# Redesigning an antibody Fv against a Sphingomonadaceae protein

The target is a dinitrogenase iron-molybdenum cofactor biosynthesis domain-containing protein from Sphingomonadaceae.

Target sequence: MSHSALSRPEPSARTALLVTHSHEGTVLCPFFSKCDGLLIIDPDNGSREFRAREDDTPDAMCDLILKTGVHRLVLGFIGGPAAQKLRAAGIDIRLGSGALAVDELVIGFDDLPAAWAHPDGACADQ

Starting antibody, numbered sequentially along each chain: VH: QVQLVQSGAEVRKPGASVKVSCKASGDINDNLIISWVRQAPGQGLEWMGSIAVAYGEAAYAQKFQGRVTITADESTSTAYMELSSLRSEDTAIYYCARQLVFERVLVSWGKGTLVTVSS VL: DIQMTQSPSTLSASIGDRVTITCRASEGIKGYLAWYQQKPGKAPKLLIYKASTLQSGAPSRFSGSGSGTDFTLTISSLQPDDFATYYCQQWKTIPLTFGGGTKLEIK

Predicted structure:
Amino acid sequence: MSHSALSRPEPSARTALLVTHSHEGTVLCPFFSKCDGLLIIDPDNGSREFRAREDDTPDAMCDLILKTGVHRLVLGFIGGPAAQKLRAAGIDIRLGSGALAVDELVIGFDDLPAAWAHPDGACADQ
Amino acid sequence: QVQLVQSGAEVRKPGASVKVSCKASGDINDNLIISWVRQAPGQGLEWMGSIAVAYGEAAYAQKFQGRVTITADESTSTAYMELSSLRSEDTAIYYCARQLVFERVLVSWGKGTLVTVSS
Amino acid sequence: DIQMTQSPSTLSASIGDRVTITCRASEGIKGYLAWYQQKPGKAPKLLIYKASTLQSGAPSRFSGSGSGTDFTLTISSLQPDDFATYYCQQWKTIPLTFGGGTKLEIK
């Protein structure tokens, strides 16, 4: 009955971070549409990949994130519509800290504040 | 640092809408986030939502989804909160405050706007 | 939503007293907690964030402690200017939520 419950396996701990490059290195970006792109870190094998922003709209950034296939995302601020779109695709969105390096954010992902903690799909079936 | 000036008190009847403004001035940059918090008479504080002013992106408390609209005008560094379908229990002081990006705390507050809903 | 419960709701104390106000979260929030002071007729003012970090400009007689679910705000020596209502606020998850407040009355 609930086959659409998306009983997907946990494929990896690959984590995307919205980042910007500064004189002090690659840091977490404050805002969704003002970053340089996505840094993707796989903590299982240590690989790192950067995907540059294609344009400065929230929809374009959502599309970039979705193309990566990640299920874990770290950022600073996200608006409701973008968050709903990404969560509908099974992405766990966490709010980062400017005090932590990007590797620390990935390692400590489960301890980060959740961007959304409400049952978004509840309105559809209530 | 950053000063927030809110629009004046409002009186409305049940079922109407109200729109409150919050103008920021001072050391403003692209990281300005304005939060809206209300306080009913003799009651505690209730977060309604926040907006990233430069980008017009808003987040809302689920309780207010469908009734509140938070917008911004980047050119004037002004945020707006509109609450529709007003009820008597919406009578409150509505504060705007500057929210930090990563520590979601409210560091500078407006003086508040009294909204009274009465028949 | 994470509920924040403050106690006591009202506290009477004398100038010079050490005052402790508590805040309990309905689930673990680590150190994602702030304290605000609100005087009658005024907007709230941030006092402490990250559970224990004193906001710039706040008097050093204020301190915060705790982690997980149980937090305290302490005033080491109560001054007349400390008459106010104090609110805790969690920022671990959205929606941001506040405690019900503690009204501190000076005798």

Every structure and binding effect described here is a computed prediction, not a measurement.

## Trial 1

Would heavy Arg104Gln hurt the antibody's grip? No, predicted binding holds steady. Glutamine still rests against target Leu95 but loses arginine's hydrogen bond to the target Gly76 backbone, suggesting that bond is dispensable. The starting antibody remains the working design, which only an improvement replaces.

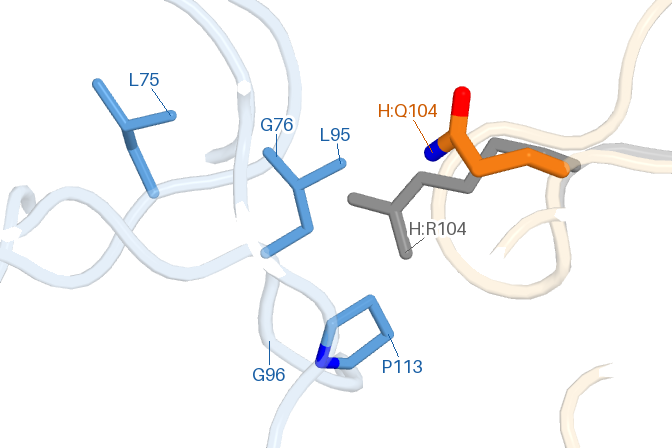
Heavy Arg104Gln, old side chain gray and new orange, with target residues including Gly76 and Leu95 in blue. These views use one predicted model apiece and draw its polar contacts as dashes; the text counts only contacts that most of the models share.

## Trial 2

Do heavy Asn31Ala, Ser50Met and Ile51His together improve on the working design? No, predicted binding declines. Heavy Asn31 originally meets target Pro30 and Phe31, while the other two graze target Phe77. The variant cannot be placed reliably, so contacts cannot identify the culprit.

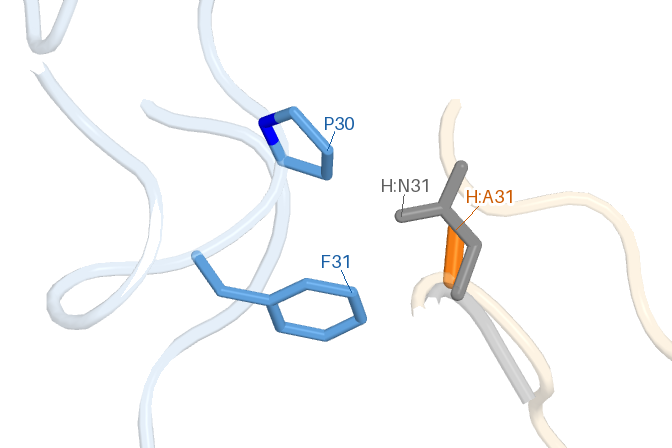
Heavy Asn31Ala beside target Pro30 and Phe31.

## Trial 3

Does binding get worse or better with heavy Ile33Arg? Far worse, the prediction says. Isoleucine lies against target Phe31 and Phe77. No dependable pose emerges with arginine, whose long, charged side chain probably suits this oily patch poorly.

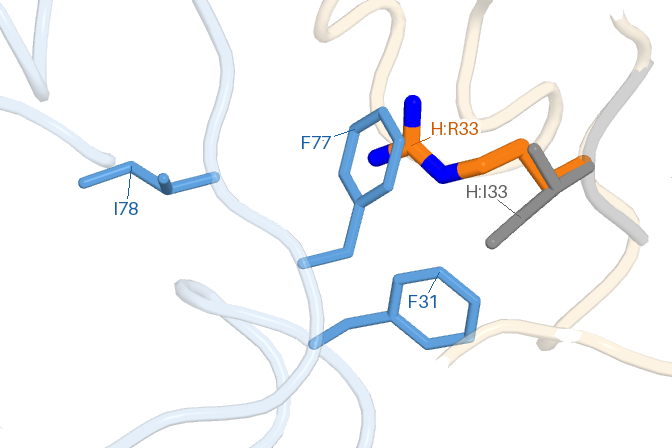
Heavy Ile33Arg, laid onto the earlier pose, near target Phe31, Phe77 and Ile78.

## Trial 4

Would you expect heavy Ala52His to loosen the hold? Yes, the modelled hold loosens greatly. Alanine's methyl group nestles against target Phe31 and Phe77. The variant's placement is uncertain, but a bulkier, more polar ring may simply not fit.

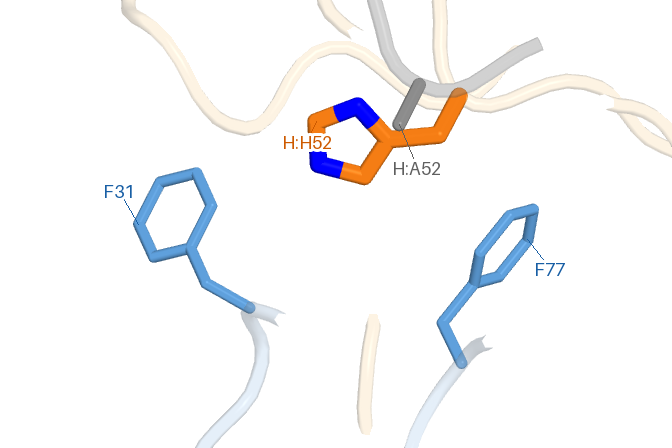
Heavy Ala52His beside target Phe31 and Phe77.

## Trial 5

Would light Thr93Ser hurt the grip? No, binding is predicted to stay about level. Threonine contacts target Ala117, whereas serine, one methyl smaller, only brushes target Ala114. That packing seems to matter little, and threonine stays.

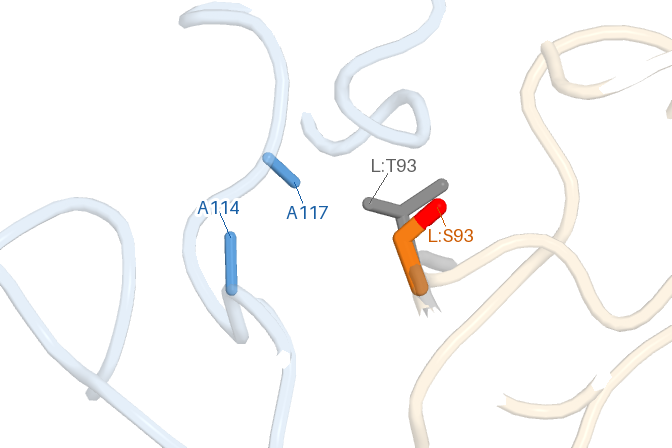
Light Thr93Ser near target Ala114 and Ala117.

## Trial 6

Compared with the working design, does heavy Asn31Val improve binding? No, the predictions are on a par, so it is not adopted. Both side chains sit against target Pro30 and Phe31, and heavy Tyr55 gains contact with target Phe77. Extra hydrophobicity here apparently buys little.

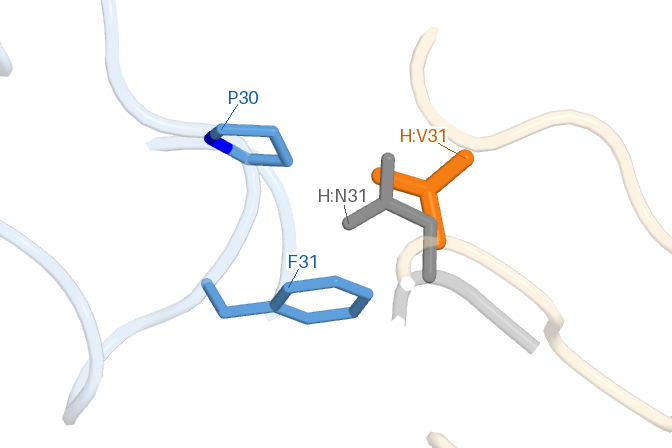
Heavy Asn31Val beside target Pro30 and Phe31.

## Trial 7

Is binding worse or better with heavy Ser50Leu, Ala58Tyr and Arg104Phe? Far worse, by prediction. Beforehand, the serine skims target Phe77, while the alanine and arginine hydrogen-bond to the target backbone at Gly80 and Gly76, respectively. Three bulky replacements might crowd the interface, but no trustworthy pose is available to show it.

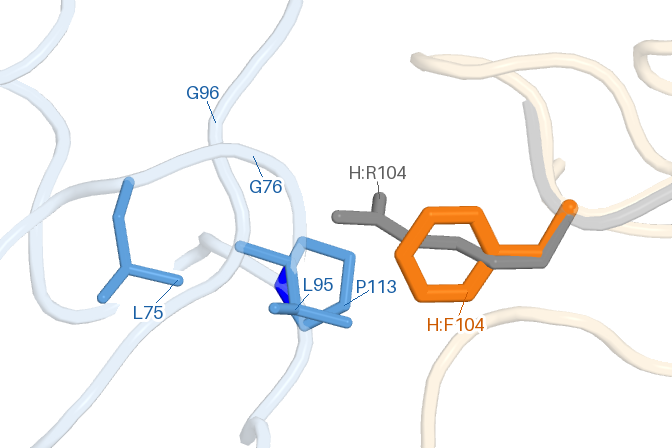
Heavy Arg104Phe, laid onto the earlier pose, near target Gly76, Leu95 and Pro113.

## Trial 8

Would you expect heavy Tyr55Asn, Glu57Gln and Arg104Lys to loosen the hold? Yes, the computed hold weakens. The original tyrosine leans on target Phe31 and Lys34, the glutamate lightly touches target Pro58 and its surroundings, and the arginine meets target Gly76 and Leu95. Losing the aromatic ring could matter, but the changes come together and their new contacts are uncertain.

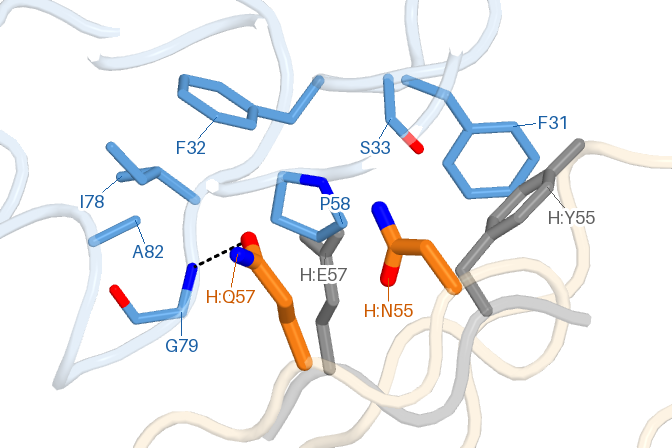
Heavy Glu57Gln and Tyr55Asn near target Phe31, Ser33, Pro58 and Gly79.

## Trial 9

Would heavy Ala58Thr hurt the grip? No, predicted binding is essentially unchanged, and alanine stays. The hydrogen bond to target Gly80 joins two backbones, so threonine can keep it. Contacts gained elsewhere, including light Ile94 against target Trp116, bring no clear benefit.

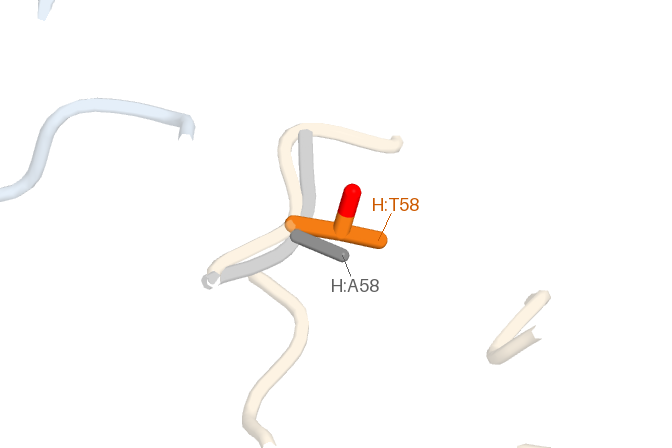
Heavy Ala58Thr, with no target residue close enough to draw.

## Trial 10

Does heavy Arg104Gln with light Lys92Arg and Ile94Gln improve on the working design? Yes, predicted binding improves, and all three carry forward.

Light Arg92 keeps lysine's backbone bond to target Ala114 and adds hydrogen bonds to the backbones of target Asp110, Asp111 and Leu112. Arginine's several donors suit backbone carbonyls, perhaps outweighing repulsion from nearby target Arg94. Light Gln94, like isoleucine, only skims target Ala114 through Ala117. Heavy Gln104 loses the bond to target Gly76 and now just grazes target Leu95.

Since heavy Arg104Gln alone is neutral, the new bonds are a plausible explanation, though neither light change is tested separately.

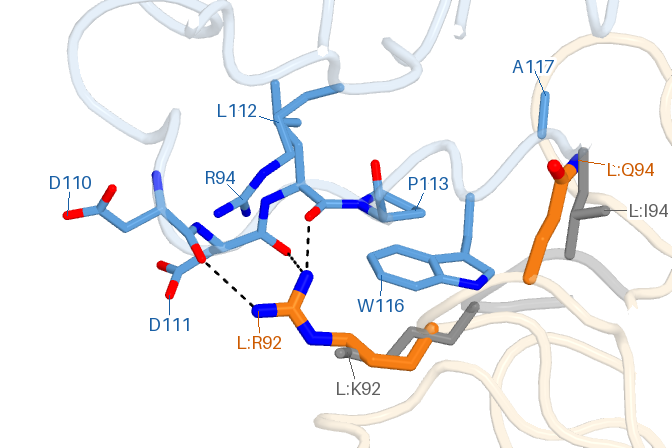
Light Lys92Arg and Ile94Gln near target Arg94, Asp110, Asp111, Leu112 and Trp116.

## Trial 11

Does binding get worse or better with heavy Asp30Ile, Ser50Arg and Ile51Val? Much worse, according to the prediction. Heavy Asp30 forms a salt bridge with target Lys34 that isoleucine cannot make, and arginine puts bulk and charge where serine, like heavy Ile51, brushes target Phe77. Either could hurt, but the variant's pose is unresolved.

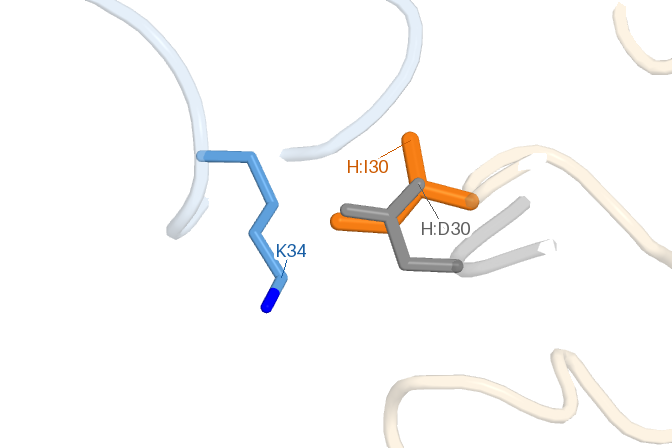
Heavy Asp30Ile beside target Lys34.

## Trial 12

Would you expect heavy Ile33Thr with Ala58Pro to loosen the hold? Yes, the predicted loss is large. Threonine keeps isoleucine's contact with target Phe77 but loses target Phe31, while proline preserves the backbone bond to target Gly80. Reduced hydrophobic packing may be responsible, though proline's rigidity could contribute.

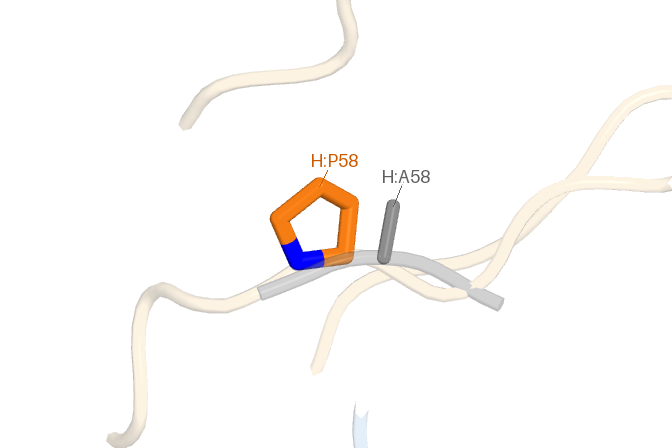
Heavy Ala58Pro, with no target residue near enough to show.

## Trial 13

Would heavy Gln99Lys hurt the grip? No, it is predicted to improve it, and it joins the working design. Glutamine has no consistent target contact, and lysine only just reaches target Phe77. Heavy Tyr55 also gains contact with target Ser33, but these small shifts do not clearly explain the gain.

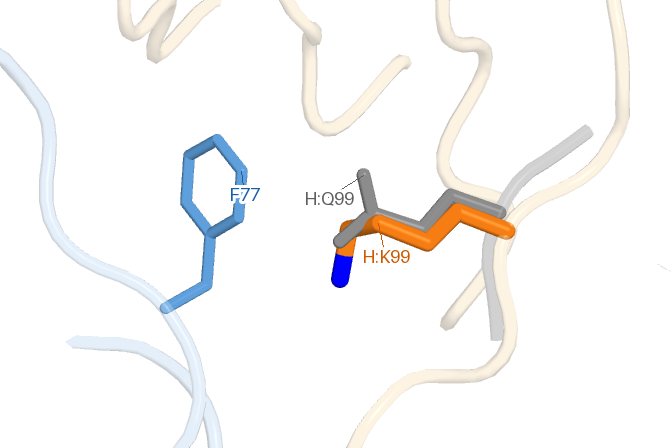
Heavy Gln99Lys near target Phe77.

## Trial 14

Does heavy Ser50Gly improve on the working design? No, computed binding declines. Serine by now sits against target Phe77, which glycine hardly reaches, and heavy Gln62 loses contact with target His118. Removing the side chain may leave a gap or make the backbone too flexible.

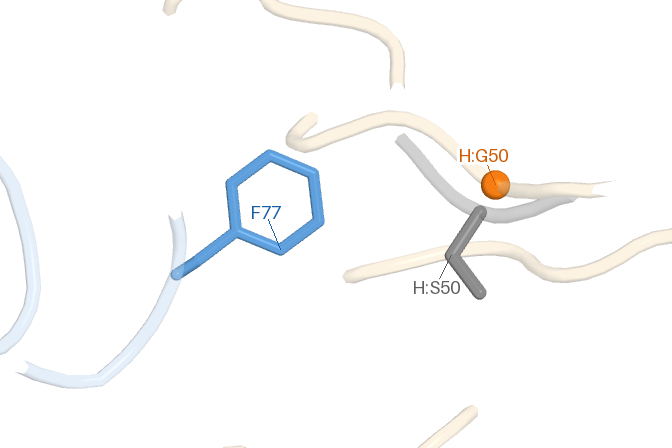
Heavy Ser50Gly beside target Phe77.

## Trial 15

Is binding worse or better with heavy Ile33Pro? Far worse, as modelled. Proline still contacts target Phe31 and Phe77, but heavy Tyr55 shifts from target Phe31 and Lys34 to target Phe32, Pro58 and Phe77. Touching both rings is apparently not enough, and proline may distort the backbone that positions neighbouring residues.

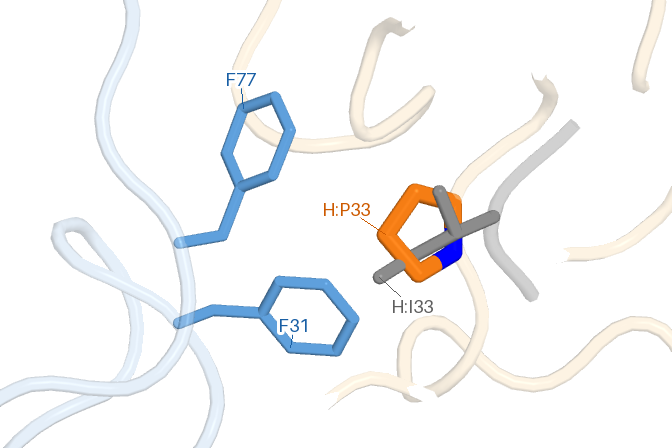
Heavy Ile33Pro beside target Phe31 and Phe77.

## Trial 16

Would you expect heavy Leu100Glu to loosen the hold? No, the predicted hold tightens, and glutamate is kept. Neither residue touches the target consistently, and heavy Gln62 and light Gln94 lose packing against target His118 and Trp116, respectively. The contacts leave this improvement unexplained.

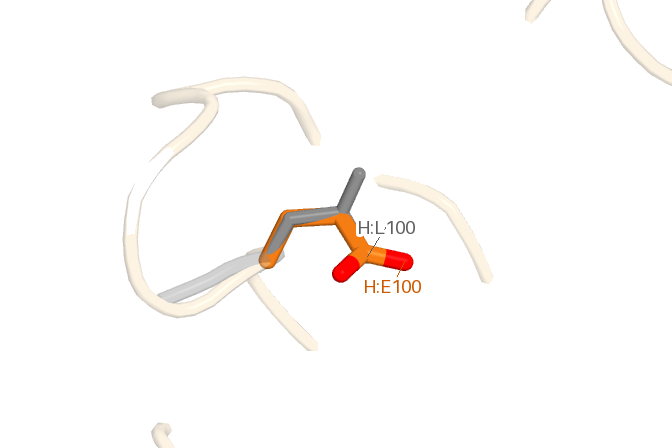
Heavy Leu100Glu, with no target residue close enough to draw.

## Trial 17

Would heavy Asn31Lys with Val53Pro hurt the grip? No, predicted binding improves, and both are kept. Lysine rests on target Pro30 where asparagine meets target Phe31, while heavy position 53 has no steady contact before or after.

Nearby, heavy Ala54 gains a backbone hydrogen bond to target Ser33, heavy Tyr55 trades that serine for target Phe77, and heavy Ser50 also settles against that ring. Proline may favor a useful loop shape, but neither change can be credited alone.

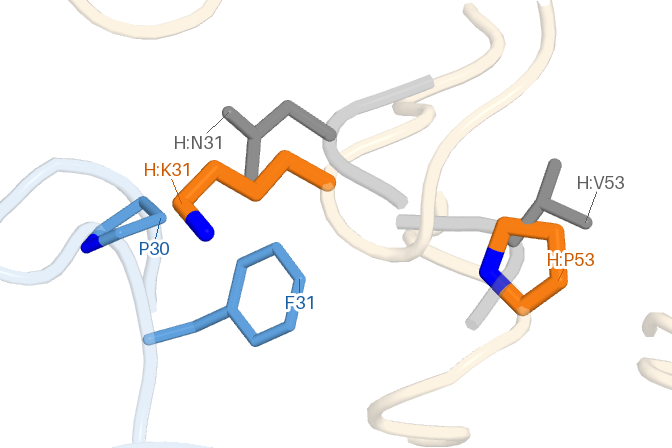
Heavy Asn31Lys and Val53Pro near target Pro30 and Phe31.

## The final design

The best design comes from trial 17 and is predicted to bind far better than the start. It carries heavy Asn31Lys, Val53Pro, Gln99Lys, Leu100Glu and Arg104Gln, plus light Lys92Arg and Ile94Gln.

Final sequence: VH: QVQLVQSGAEVRKPGASVKVSCKASGDINDKLIISWVRQAPGQGLEWMGSIAPAYGEAAYAQKFQGRVTITADESTSTAYMELSSLRSEDTAIYYCARKEVFEQVLVSWGKGTLVTVSS VL: DIQMTQSPSTLSASIGDRVTITCRASEGIKGYLAWYQQKPGKAPKLLIYKASTLQSGAPSRFSGSGSGTDFTLTISSLQPDDFATYYCQQWRTQPLTFGGGTKLEIK

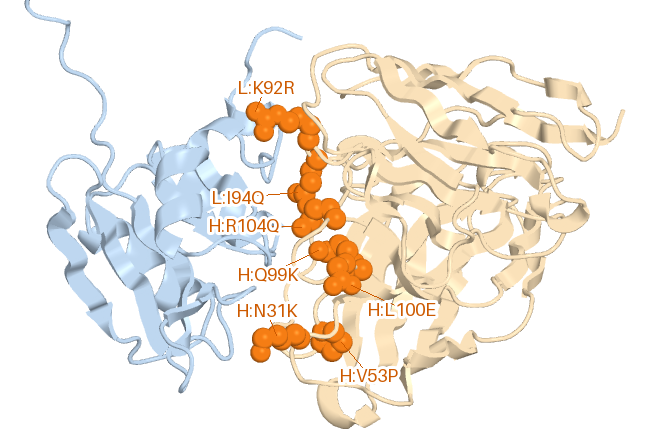
The final complex, target pale blue and antibody pale orange, with side chains that differ from the start as orange spheres.

## What does this target want?

The predictions favor close, uncharged packing on target Phe31 and Phe77: isoleucine at heavy 33, a small alanine at heavy 52, serine at heavy 50 and an aromatic tyrosine at heavy 55. Heavy Val101 and Phe102, never varied, add hydrophobic contact around target Pro30.

They also favor hydrogen bonds to the target backbone, from heavy Ala58 to target Gly80 and from light Arg92 to target Asp110 through Leu112. Complementary charges accompany these, with heavy Asp30 and Glu74 near target Lys34, and light Lys30 paired with target Asp111. Heavy Lys99 and Glu100 are favored despite little direct contact, and heavy Lys31 and Pro53 are favored as a pair.

The predictions argue against arginine or proline at heavy 33, histidine's bulk at heavy 52 and glycine at heavy 50. Larger residues at heavy 50 also look risky, although they appear only alongside other changes.